Substitutions in an antibody Fv against a TRAM domain

The target was the TRAM domain of tRNA-2-methylthio-N(6)-dimethylallyladenosine synthase from Parasynechococcus marenigrum.

Target sequence: ARYAGRTEEVLAEGINPKDPSQLMGRTRTNRLTFFQAAGPDGHQHNPGDLVNVRIDAVRSFSLSGTPLP

Starting Fv, numbered sequentially along each chain: VH: QVQLQQSGPRLVRPSQTLSLTCAISGDSITSSNIAWSWIRQSPSRGLEWLGRTYYHPSWRNDYAVSVKSRITVNPDTSRNQFTLQLNSVTPEDTALYYCAREVLKKGDLDIWGQGTLVTVSS VL: QSALTQPASVSGSPGQSITISCTGTSSNIGEFDDASWYQQHPDKAPKVLLYEFSKRASGVSSRFSGSKSGNTASLTISGLQAEDQADYHCSSYSSDPNIVFGGGTKLTVL

This is the structural model for those sequences.
Amino acid sequence: ARYAGRTEEVLAEGINPKDPSQLMGRTRTNRLTFFQAAGPDGHQHNPGDLVNVRIDAVRSFSLSGTPLP
Amino acid sequence: QVQLQQSGPRLVRPSQTLSLTCAISGDSITSSNIAWSWIRQSPSRGLEWLGRTYYHPSWRNDYAVSVKSRITVNPDTSRNQFTLQLNSVTPEDTALYYCAREVLKKGDLDIWGQGTLVTVSS
Amino acid sequence: QSALTQPASVSGSPGQSITISCTGTSSNIGEFDDASWYQQHPDKAPKVLLYEFSKRASGVSSRFSGSKSGNTASLTISGLQAEDQADYHCSSYSSDPNIVFGGGTKLTVL
Repeated sequence: ARYAGRTEEVLAEGINPKDPSQLMGRTRTNRLTFFQAAGPDGHQHNPGDLVNVRIDAVRSFSLSGTPLP
Repeated sequence: QVQLQQSGPRLVRPSQTLSLTCAISGDSITSSNIAWSWIRQSPSRGLEWLGRTYYHPSWRNDYAVSVKSRITVNPDTSRNQFTLQLNSVTPEDTALYYCAREVLKKGDLDIWGQGTLVTVSS
Repeated sequence: QSALTQPASVSGSPGQSITISCTGTSSNIGEFDDASWYQQHPDKAPKVLLYEFSKRASGVSSRFSGSKSGNTASLTISGLQAEDQADYHCSSYSSDPNIVFGGGTKLTVL
């Protein structure tokens, strides 16, 4: 998919209520994206943050990925 | 048993701030996998979820985009309660306001406050 | 328009079964695979009946059951009783707002 393996800037908008360890937000192209709230360095991201996310999977209507340092 | 008791003024003038309080008994405001939400109900719009506050691993808020620029939900751990503030109200904000306990993952609002009818009018 | 579509009203006679539908979209029920149902009597707060489509909340009669098919959740009330006359609301997770509700269904027991 166009997004797989790319890094996208995601505006975090809230928790993923199905998995509260994750946040959900939108890319600049308005694609819904889920990622762990804790970065690899242990810092907790919050709603309102701009987070760089490496896209690991593309689903029908959403993306999932890993937050970068 | 868990109970939610609402308080706050029932009449608010346009352009002012609507402020409501929800007191929690029988549960802790920091309970894991629980969020504390505000919902309102009006004849024209039905039930509307407005936002939540929750502690995981620190205090966070999520708000509906339709009210995000005007809403704040504040926890008060010392009193085991949370508040709704909605700024710059108009008559369109007239509604029956509820607080509710939201069980994350399960997706249900399993305990509701008694409701507060707030009228926004000159 | 409500994000989840419910019939405005349904009716049934005592002892019958009725079913209320709640149709969402790929952005709510489809994405989050979740739906809950609430009963609301006049002048009362909503009370949760079902969560995760079909699981009954504590103390809820087994006369209330739920199912899903595609993006549609269904609530079935069997053995209809006079006290079942109420409004019924469905809800689902969504990306924004995080919880969306249906428009509600008024159940009349004749």

All structures and changes in binding were computed, not measured.

The first design carried VL S26F, and its predicted effect on binding, judged against the starting sequence, was neutral. Serine already lay against target Phe61, and phenylalanine kept that partner. Neither the added ring nor a new salt bridge between VL Glu31 and target Arg59 brought a net gain, so the starting Fv remained the parent sequence.

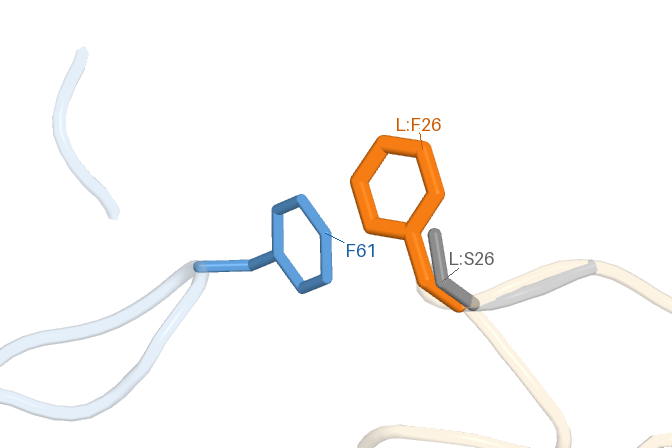
VL S26F beside target Phe61, with the old side chain in gray, the new one in orange and the target residue in blue. In every panel, a dashed line is a polar contact in that particular model; a bond that most other predictions lack is treated as absent in the text.

With VH Y54N and VL S95P together, the predicted affinity for the target rose. VH Asn54 only grazed target Ile15, where the tyrosine had rested, while VL Pro95 kept the serine's contact with target Leu32 but gave up its hydrogen bond to Arg26. Proline may have stiffened CDR-L3, and VH Lys105 gained a backbone hydrogen bond to target Lys18, but neither substitution could be credited alone. Both entered the parent sequence.

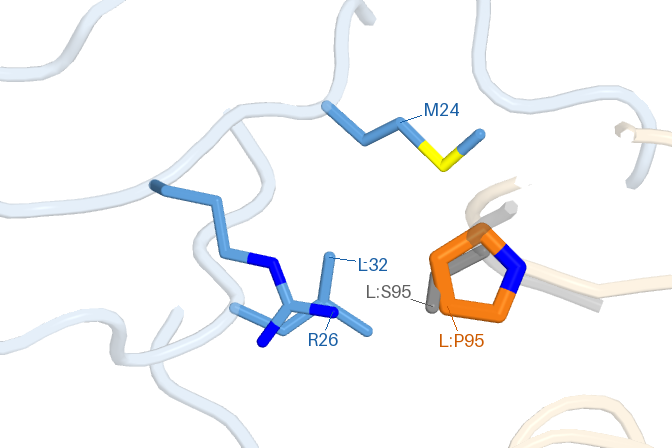
VL S95P with target Met24, Arg26 and Leu32.

VH N54S was predicted to destabilize the complex. Asparagine and serine each made only glancing contact with target Ile15, so the site itself explained little. Nearby, VH His56 lost target Pro20 and Ser21 in exchange for Ile15, and VH Pro57 lost target Gln44, suggesting an indirect effect on how CDR-H2 sat. VH Asn54 was retained.

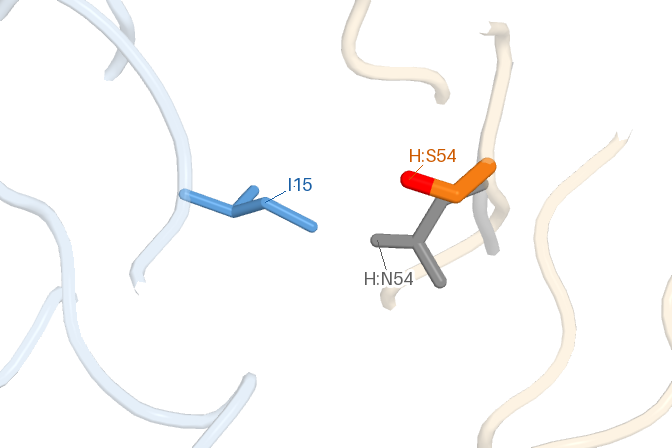
VH N54S beside target Ile15.

In the next design, VL E31D made the modelled Fv far less sticky toward the target. This CDR-L1 glutamate had touched target Leu32 and Phe34, formed a salt bridge with Arg59 and hydrogen-bonded to Ser62. With aspartate, the Fv could not be placed reliably. Aspartate keeps the charge but is one methylene shorter, so reach probably mattered. The glutamate stayed.

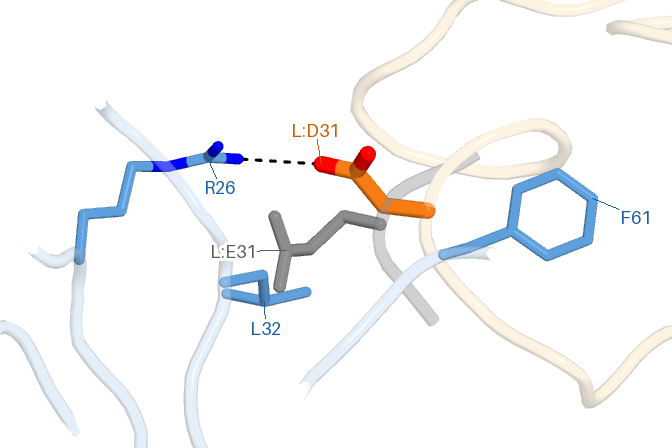
VL E31D with target Arg26, Leu32 and Phe61, the parent overlaid on the new pose.

The predicted effect of VH N33L on binding was a large reduction. The asparagine, in CDR-H1, had merely brushed target Pro20, yet leucine left the binding mode uncertain. So slight a contact did not explain the loss, although the polar amide may have helped shape the loop. The substitution was dropped.

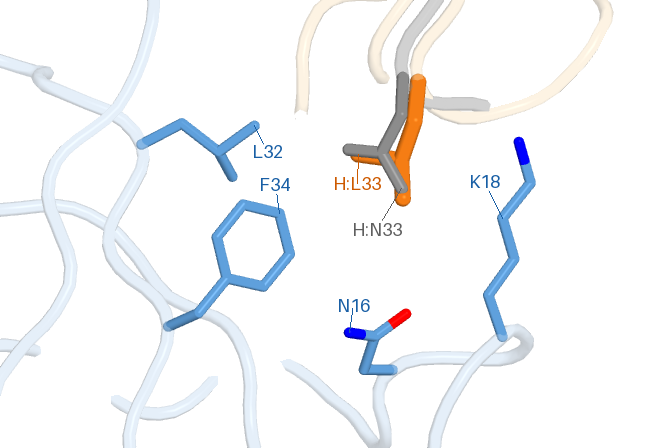
VH N33L with target Asn16, Lys18, Leu32 and Phe34, the parent overlaid on the new pose.

With VL N98I, the computed affinity rose slightly. Both side chains met target Pro17 from CDR-L3, and nonpolar isoleucine plausibly suited the proline ring better. The Fv also shifted: VH Arg52 gained a hydrogen bond to the backbone of target Pro17, while VH Lys105 paired its backbone with that of target Lys18 and touched Asp19. CDR-H2 contacts with target Ser21 and Gln44 were lost, perhaps limiting the gain. VL Ile98 joined the parent sequence.

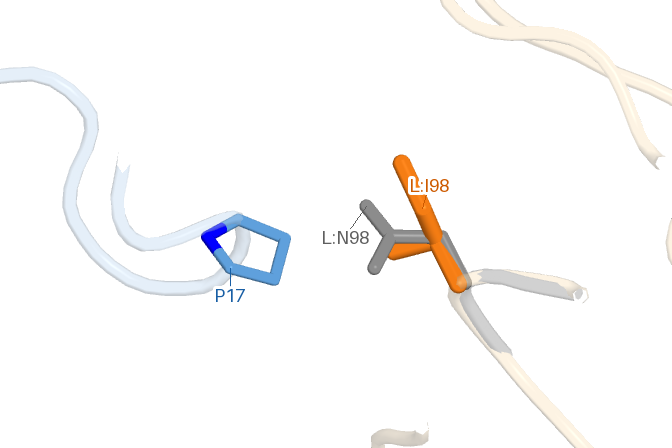
VL N98I beside target Pro17, the parent overlaid on the new pose.

VH G107D was predicted to destabilize the complex severely. The glycine, in CDR-H3, had been just within reach of target Lys18, and aspartate gave no dependable bound structure. An acid near a lysine can look attractive, but this position may have needed the small size or backbone freedom of glycine, which was kept.

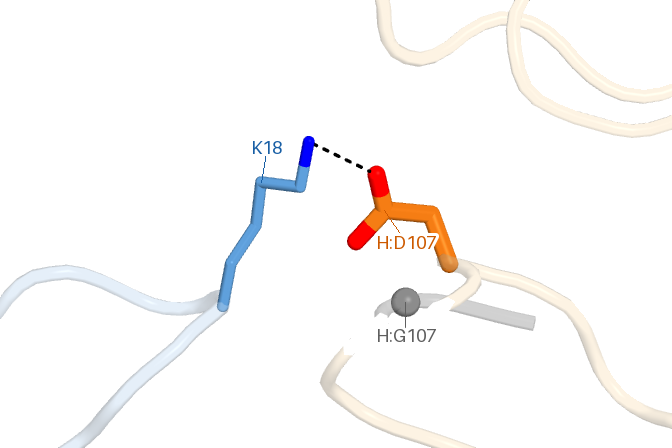
VH G107D beside target Lys18.

At the adjacent position, VH K106E rendered the Fv much less adherent to the target in the prediction. The original lysine had only skimmed target Lys18, and with glutamate the Fv's placement became doubtful. That marginal contact offered no explanation, but a second acid in CDR-H3 had now failed to profit from the nearby positive charge. The parent sequence stood.

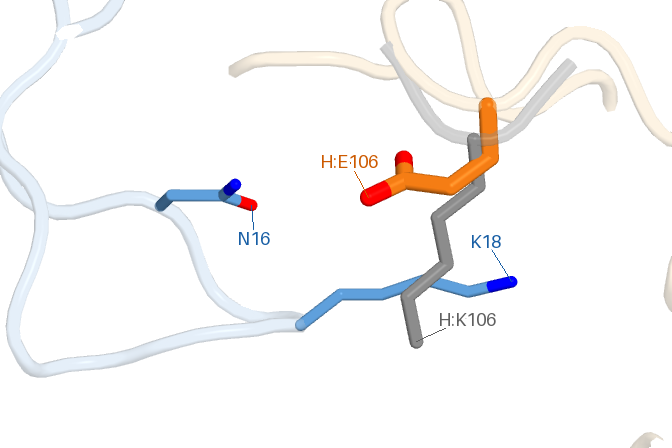
VH K106E with target Asn16 and Lys18, the parent overlaid on the new pose.

Judged against the parent sequence, the effect of VH R52Q was a steep reduction in predicted binding. The arginine had reached from CDR-H2 to hydrogen-bond with the backbone of target Pro17, whereas the glutamine design had no convincing bound arrangement. Glutamine can also donate hydrogen bonds, so the length or charge of arginine probably counted. Arginine was retained.

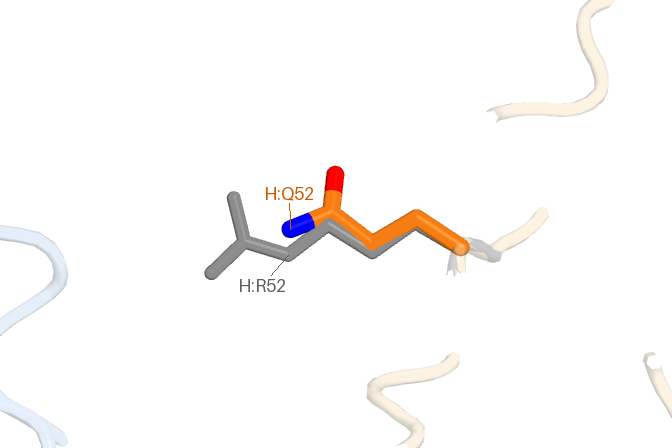
VH R52Q, the parent overlaid on the new pose, with no target residue near enough to draw.

With VL D34V, the expected affinity fell sharply. The CDR-L1 aspartate had lain against target Lys18 and formed a salt bridge with it, while valine hardly reached it. The Fv shifted, and despite some new contacts it lost the hydrogen bond from VH Arg52 to target Pro17 and the backbone pairing of VH Lys105 with target Lys18. The salt bridge thus appeared to help position the wider interface, and the aspartate stayed.

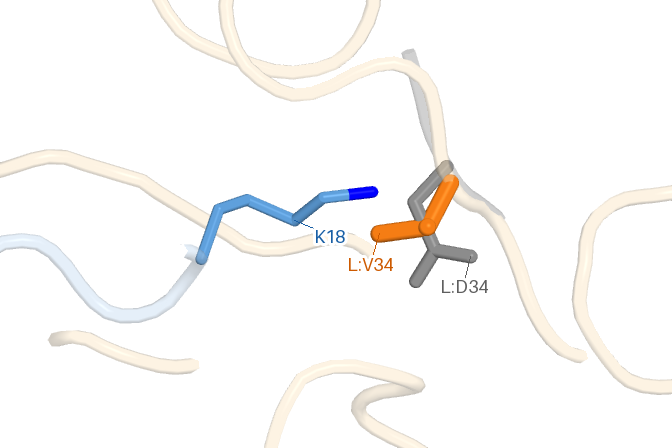
VL D34V beside target Lys18, the parent overlaid on the new pose.

VL D33Q greatly destabilized the modelled complex. This neighboring aspartate had rested against target Arg59 in a salt bridge, and with glutamine no trustworthy placement emerged. A neutral amide apparently could not stand in for a negative charge opposite the arginine. The substitution was not carried forward.

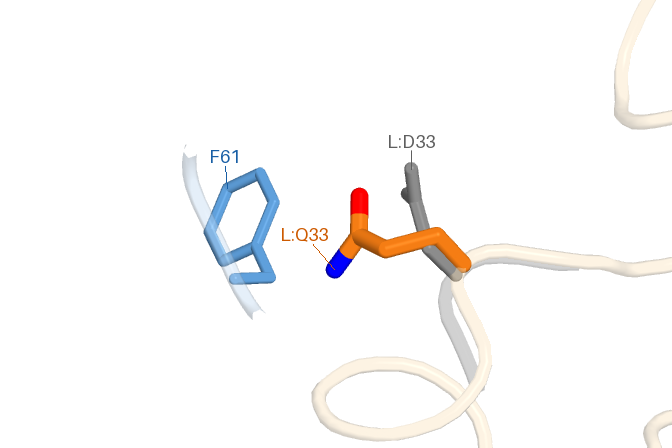
VL D33Q with target Phe61, the parent overlaid on the new pose.

Together, VL D34Q and VL Y93E left the Fv with a far weaker predicted hold on the target. VL Asp34 had paired with the charge of target Lys18, and VL Tyr93, in CDR-L3, had lain across target Pro17 and Lys18. The new design had no well-defined binding mode. Removing the aspartate, the aromatic ring or both could have been responsible, and neither substitution was kept.

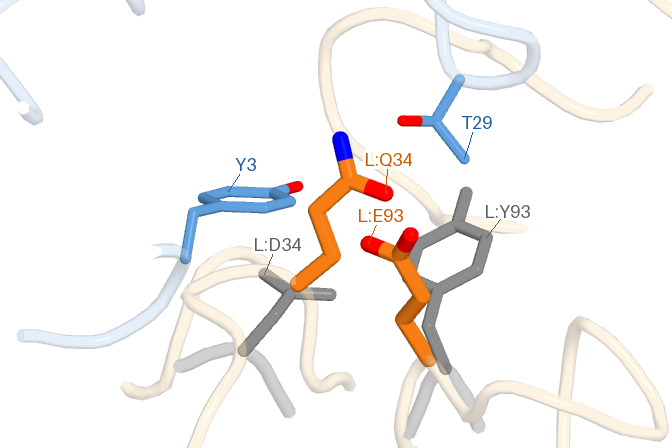
VL D34Q and Y93E with target Tyr3 and Thr29, the parent overlaid on the new pose.

The predicted effect of VL S26L on binding was an improvement. Leucine contacted target Phe61 as serine had, while VL Glu31 lost its own contact with that ring. A nonpolar side chain plausibly suited the aromatic surface, yet phenylalanine had been neutral here. Leucine's shape may have fitted better, or the intervening substitutions may have changed the setting. VL Leu26 entered the parent sequence.

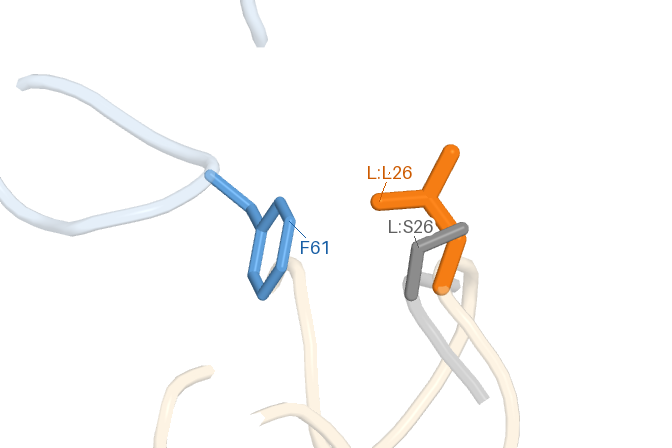
VL S26L beside target Phe61.

With VL Y93D, the computed affinity fell a long way. The tyrosine had offered a broad surface to target Pro17 and Lys18, and with aspartate the Fv's position was uncertain. Made alone, this substitution suggested that a small acid could not replace the ring's packing, even beside a lysine. The tyrosine was retained.

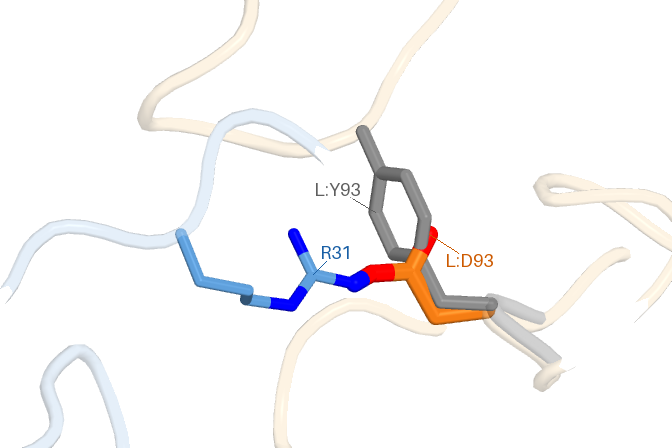
VL Y93D with target Arg31, the parent overlaid on the new pose.

VH R52I was predicted to destabilize the complex strongly. An isoleucine side chain cannot supply the hydrogen bond that arginine made to the backbone of target Pro17, and no reliable bound structure was found. With polar and nonpolar replacements both faring poorly, the site seemed to need a long, charged donor. The parent sequence was unchanged.

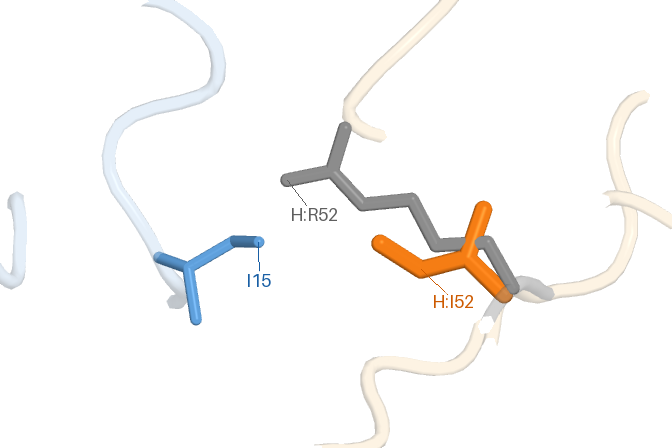
VH R52I with target Ile15, the parent overlaid on the new pose.

In combination, VH K105R and VL E31D made the modelled Fv much less sticky toward the target. VH Arg105 preserved the backbone hydrogen bonds to target Lys18 and added a salt bridge with Asp19. VL Asp31 kept the contacts that glutamate made in this parent: a salt bridge with target Arg26, packing against Leu32 and a backbone hydrogen bond to Ser62. VL Asp33 lost its packing against target Arg59, but the contacts hardly accounted for so large a drop. The pair was discarded.

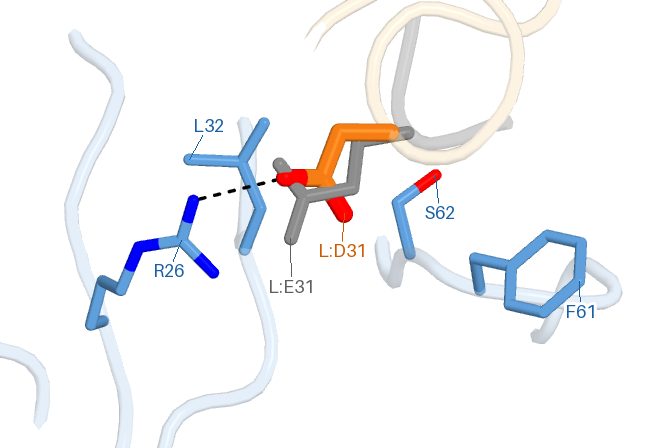
VL E31D with target Arg26, Leu32, Phe61 and Ser62.

The predicted effect of VH L104Q on binding was a large reduction. The CDR-H3 leucine had rested on target Pro20, and glutamine left the Fv without a credible position on the target. The two side chains are similar in size, so the proline ring probably needed a nonpolar partner. The leucine stayed.

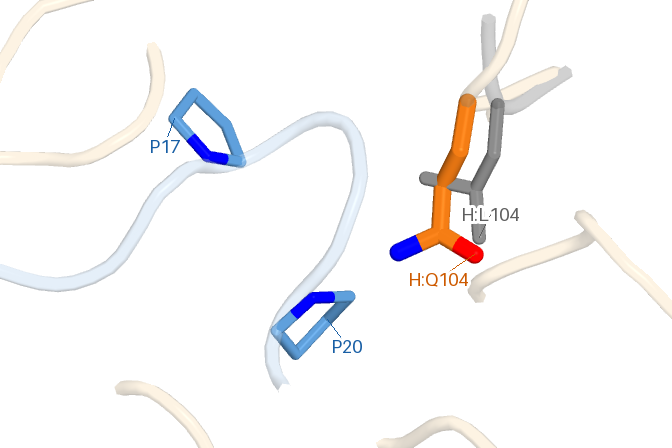
VH L104Q with target Pro17 and Pro20, the parent overlaid on the new pose.

With VL E31D alone, made this time in the current parent sequence, the computed affinity fell steeply. Glutamate had engaged target Arg26, Leu32 and Ser62, whereas aspartate left the complex poorly defined. Shortening this side chain had now been costly in two parent sequences, and even where aspartate kept the contacts, it may have done so with poorer geometry. The glutamate was kept.

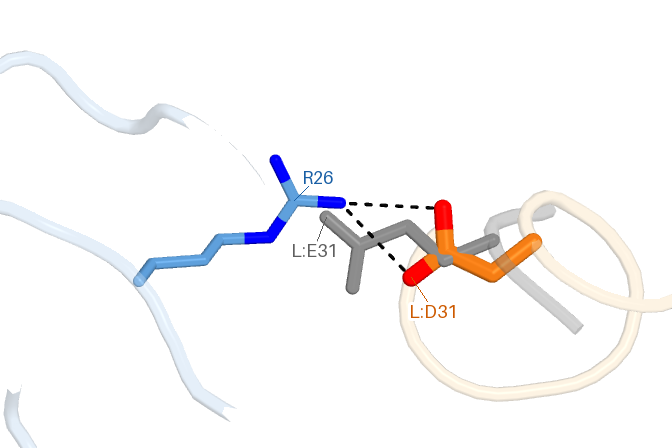
VL E31D with target Arg26, the parent overlaid on the new pose.

VH K105R alone was predicted to leave the stability of the complex about unchanged. Like lysine, arginine made backbone hydrogen bonds to target Lys18 and lay against Asp19. It added a salt bridge with target Asp19, and VH Arg60 gained a hydrogen bond to the backbone of target Pro20, without net benefit. This position seemed to work mainly through its backbone, and the loss in the earlier pair probably came from VL E31D. The lysine was retained.

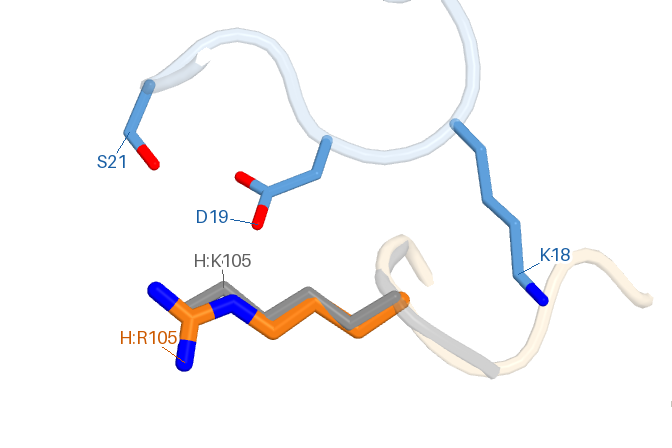
VH K105R with target Lys18, Asp19 and Ser21.

The best design overall carried VH Y54N with VL S26L, S95P and N98I. It was predicted to bind far better than the starting Fv, and its interface was modelled with confidence.

Final Fv: VH: QVQLQQSGPRLVRPSQTLSLTCAISGDSITSSNIAWSWIRQSPSRGLEWLGRTNYHPSWRNDYAVSVKSRITVNPDTSRNQFTLQLNSVTPEDTALYYCAREVLKKGDLDIWGQGTLVTVSS VL: QSALTQPASVSGSPGQSITISCTGTLSNIGEFDDASWYQQHPDKAPKVLLYEFSKRASGVSSRFSGSKSGNTASLTISGLQAEDQADYHCSSYSPDPIIVFGGGTKLTVL

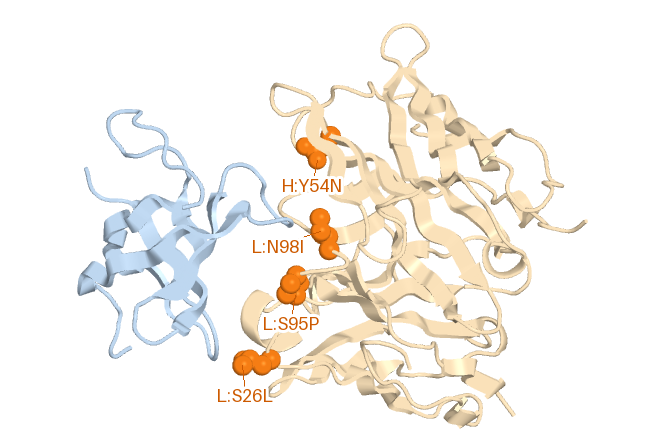
The whole final complex, with the target in pale blue, the Fv in pale orange and the side chains that differ from the start as orange spheres.

Taken together, the predictions favored a binder that enclosed the target loop from Pro17 to Pro20. That called for an aromatic ring at VL position 93 against target Pro17 and Lys18, and nonpolar side chains at VL position 98 and VH position 104 against target Pro17 and Pro20, respectively. The loop's backbone took hydrogen bonds from the long side chain of VH Arg52 and from the backbone of VH position 105, where lysine and arginine served about equally.

They also favored acids in CDR-L1 opposite the target's positive charges: VL Asp34 for target Lys18, VL Asp33 for target Arg59 and the longer VL Glu31 for target Arg26. Nearby, VL Leu26 suited target Phe61. VL Phe32 covered target Pro17, Met24 and Phe34, and VL Glu52 made a second salt bridge with target Lys18, although neither was varied. VH Asn54 and VL Pro95 were favored as a pair.

The predictions disfavored neutralizing the CDR-L1 aspartates, shortening VL Glu31, replacing VH Arg52, and trading the packing of VL Tyr93 or VH Leu104 for an acid or amide. They also weighed against new acids at VH positions 106 and 107, leucine at VH position 33 and serine at VH position 54, where scant contact with the target did not make a residue safe to change.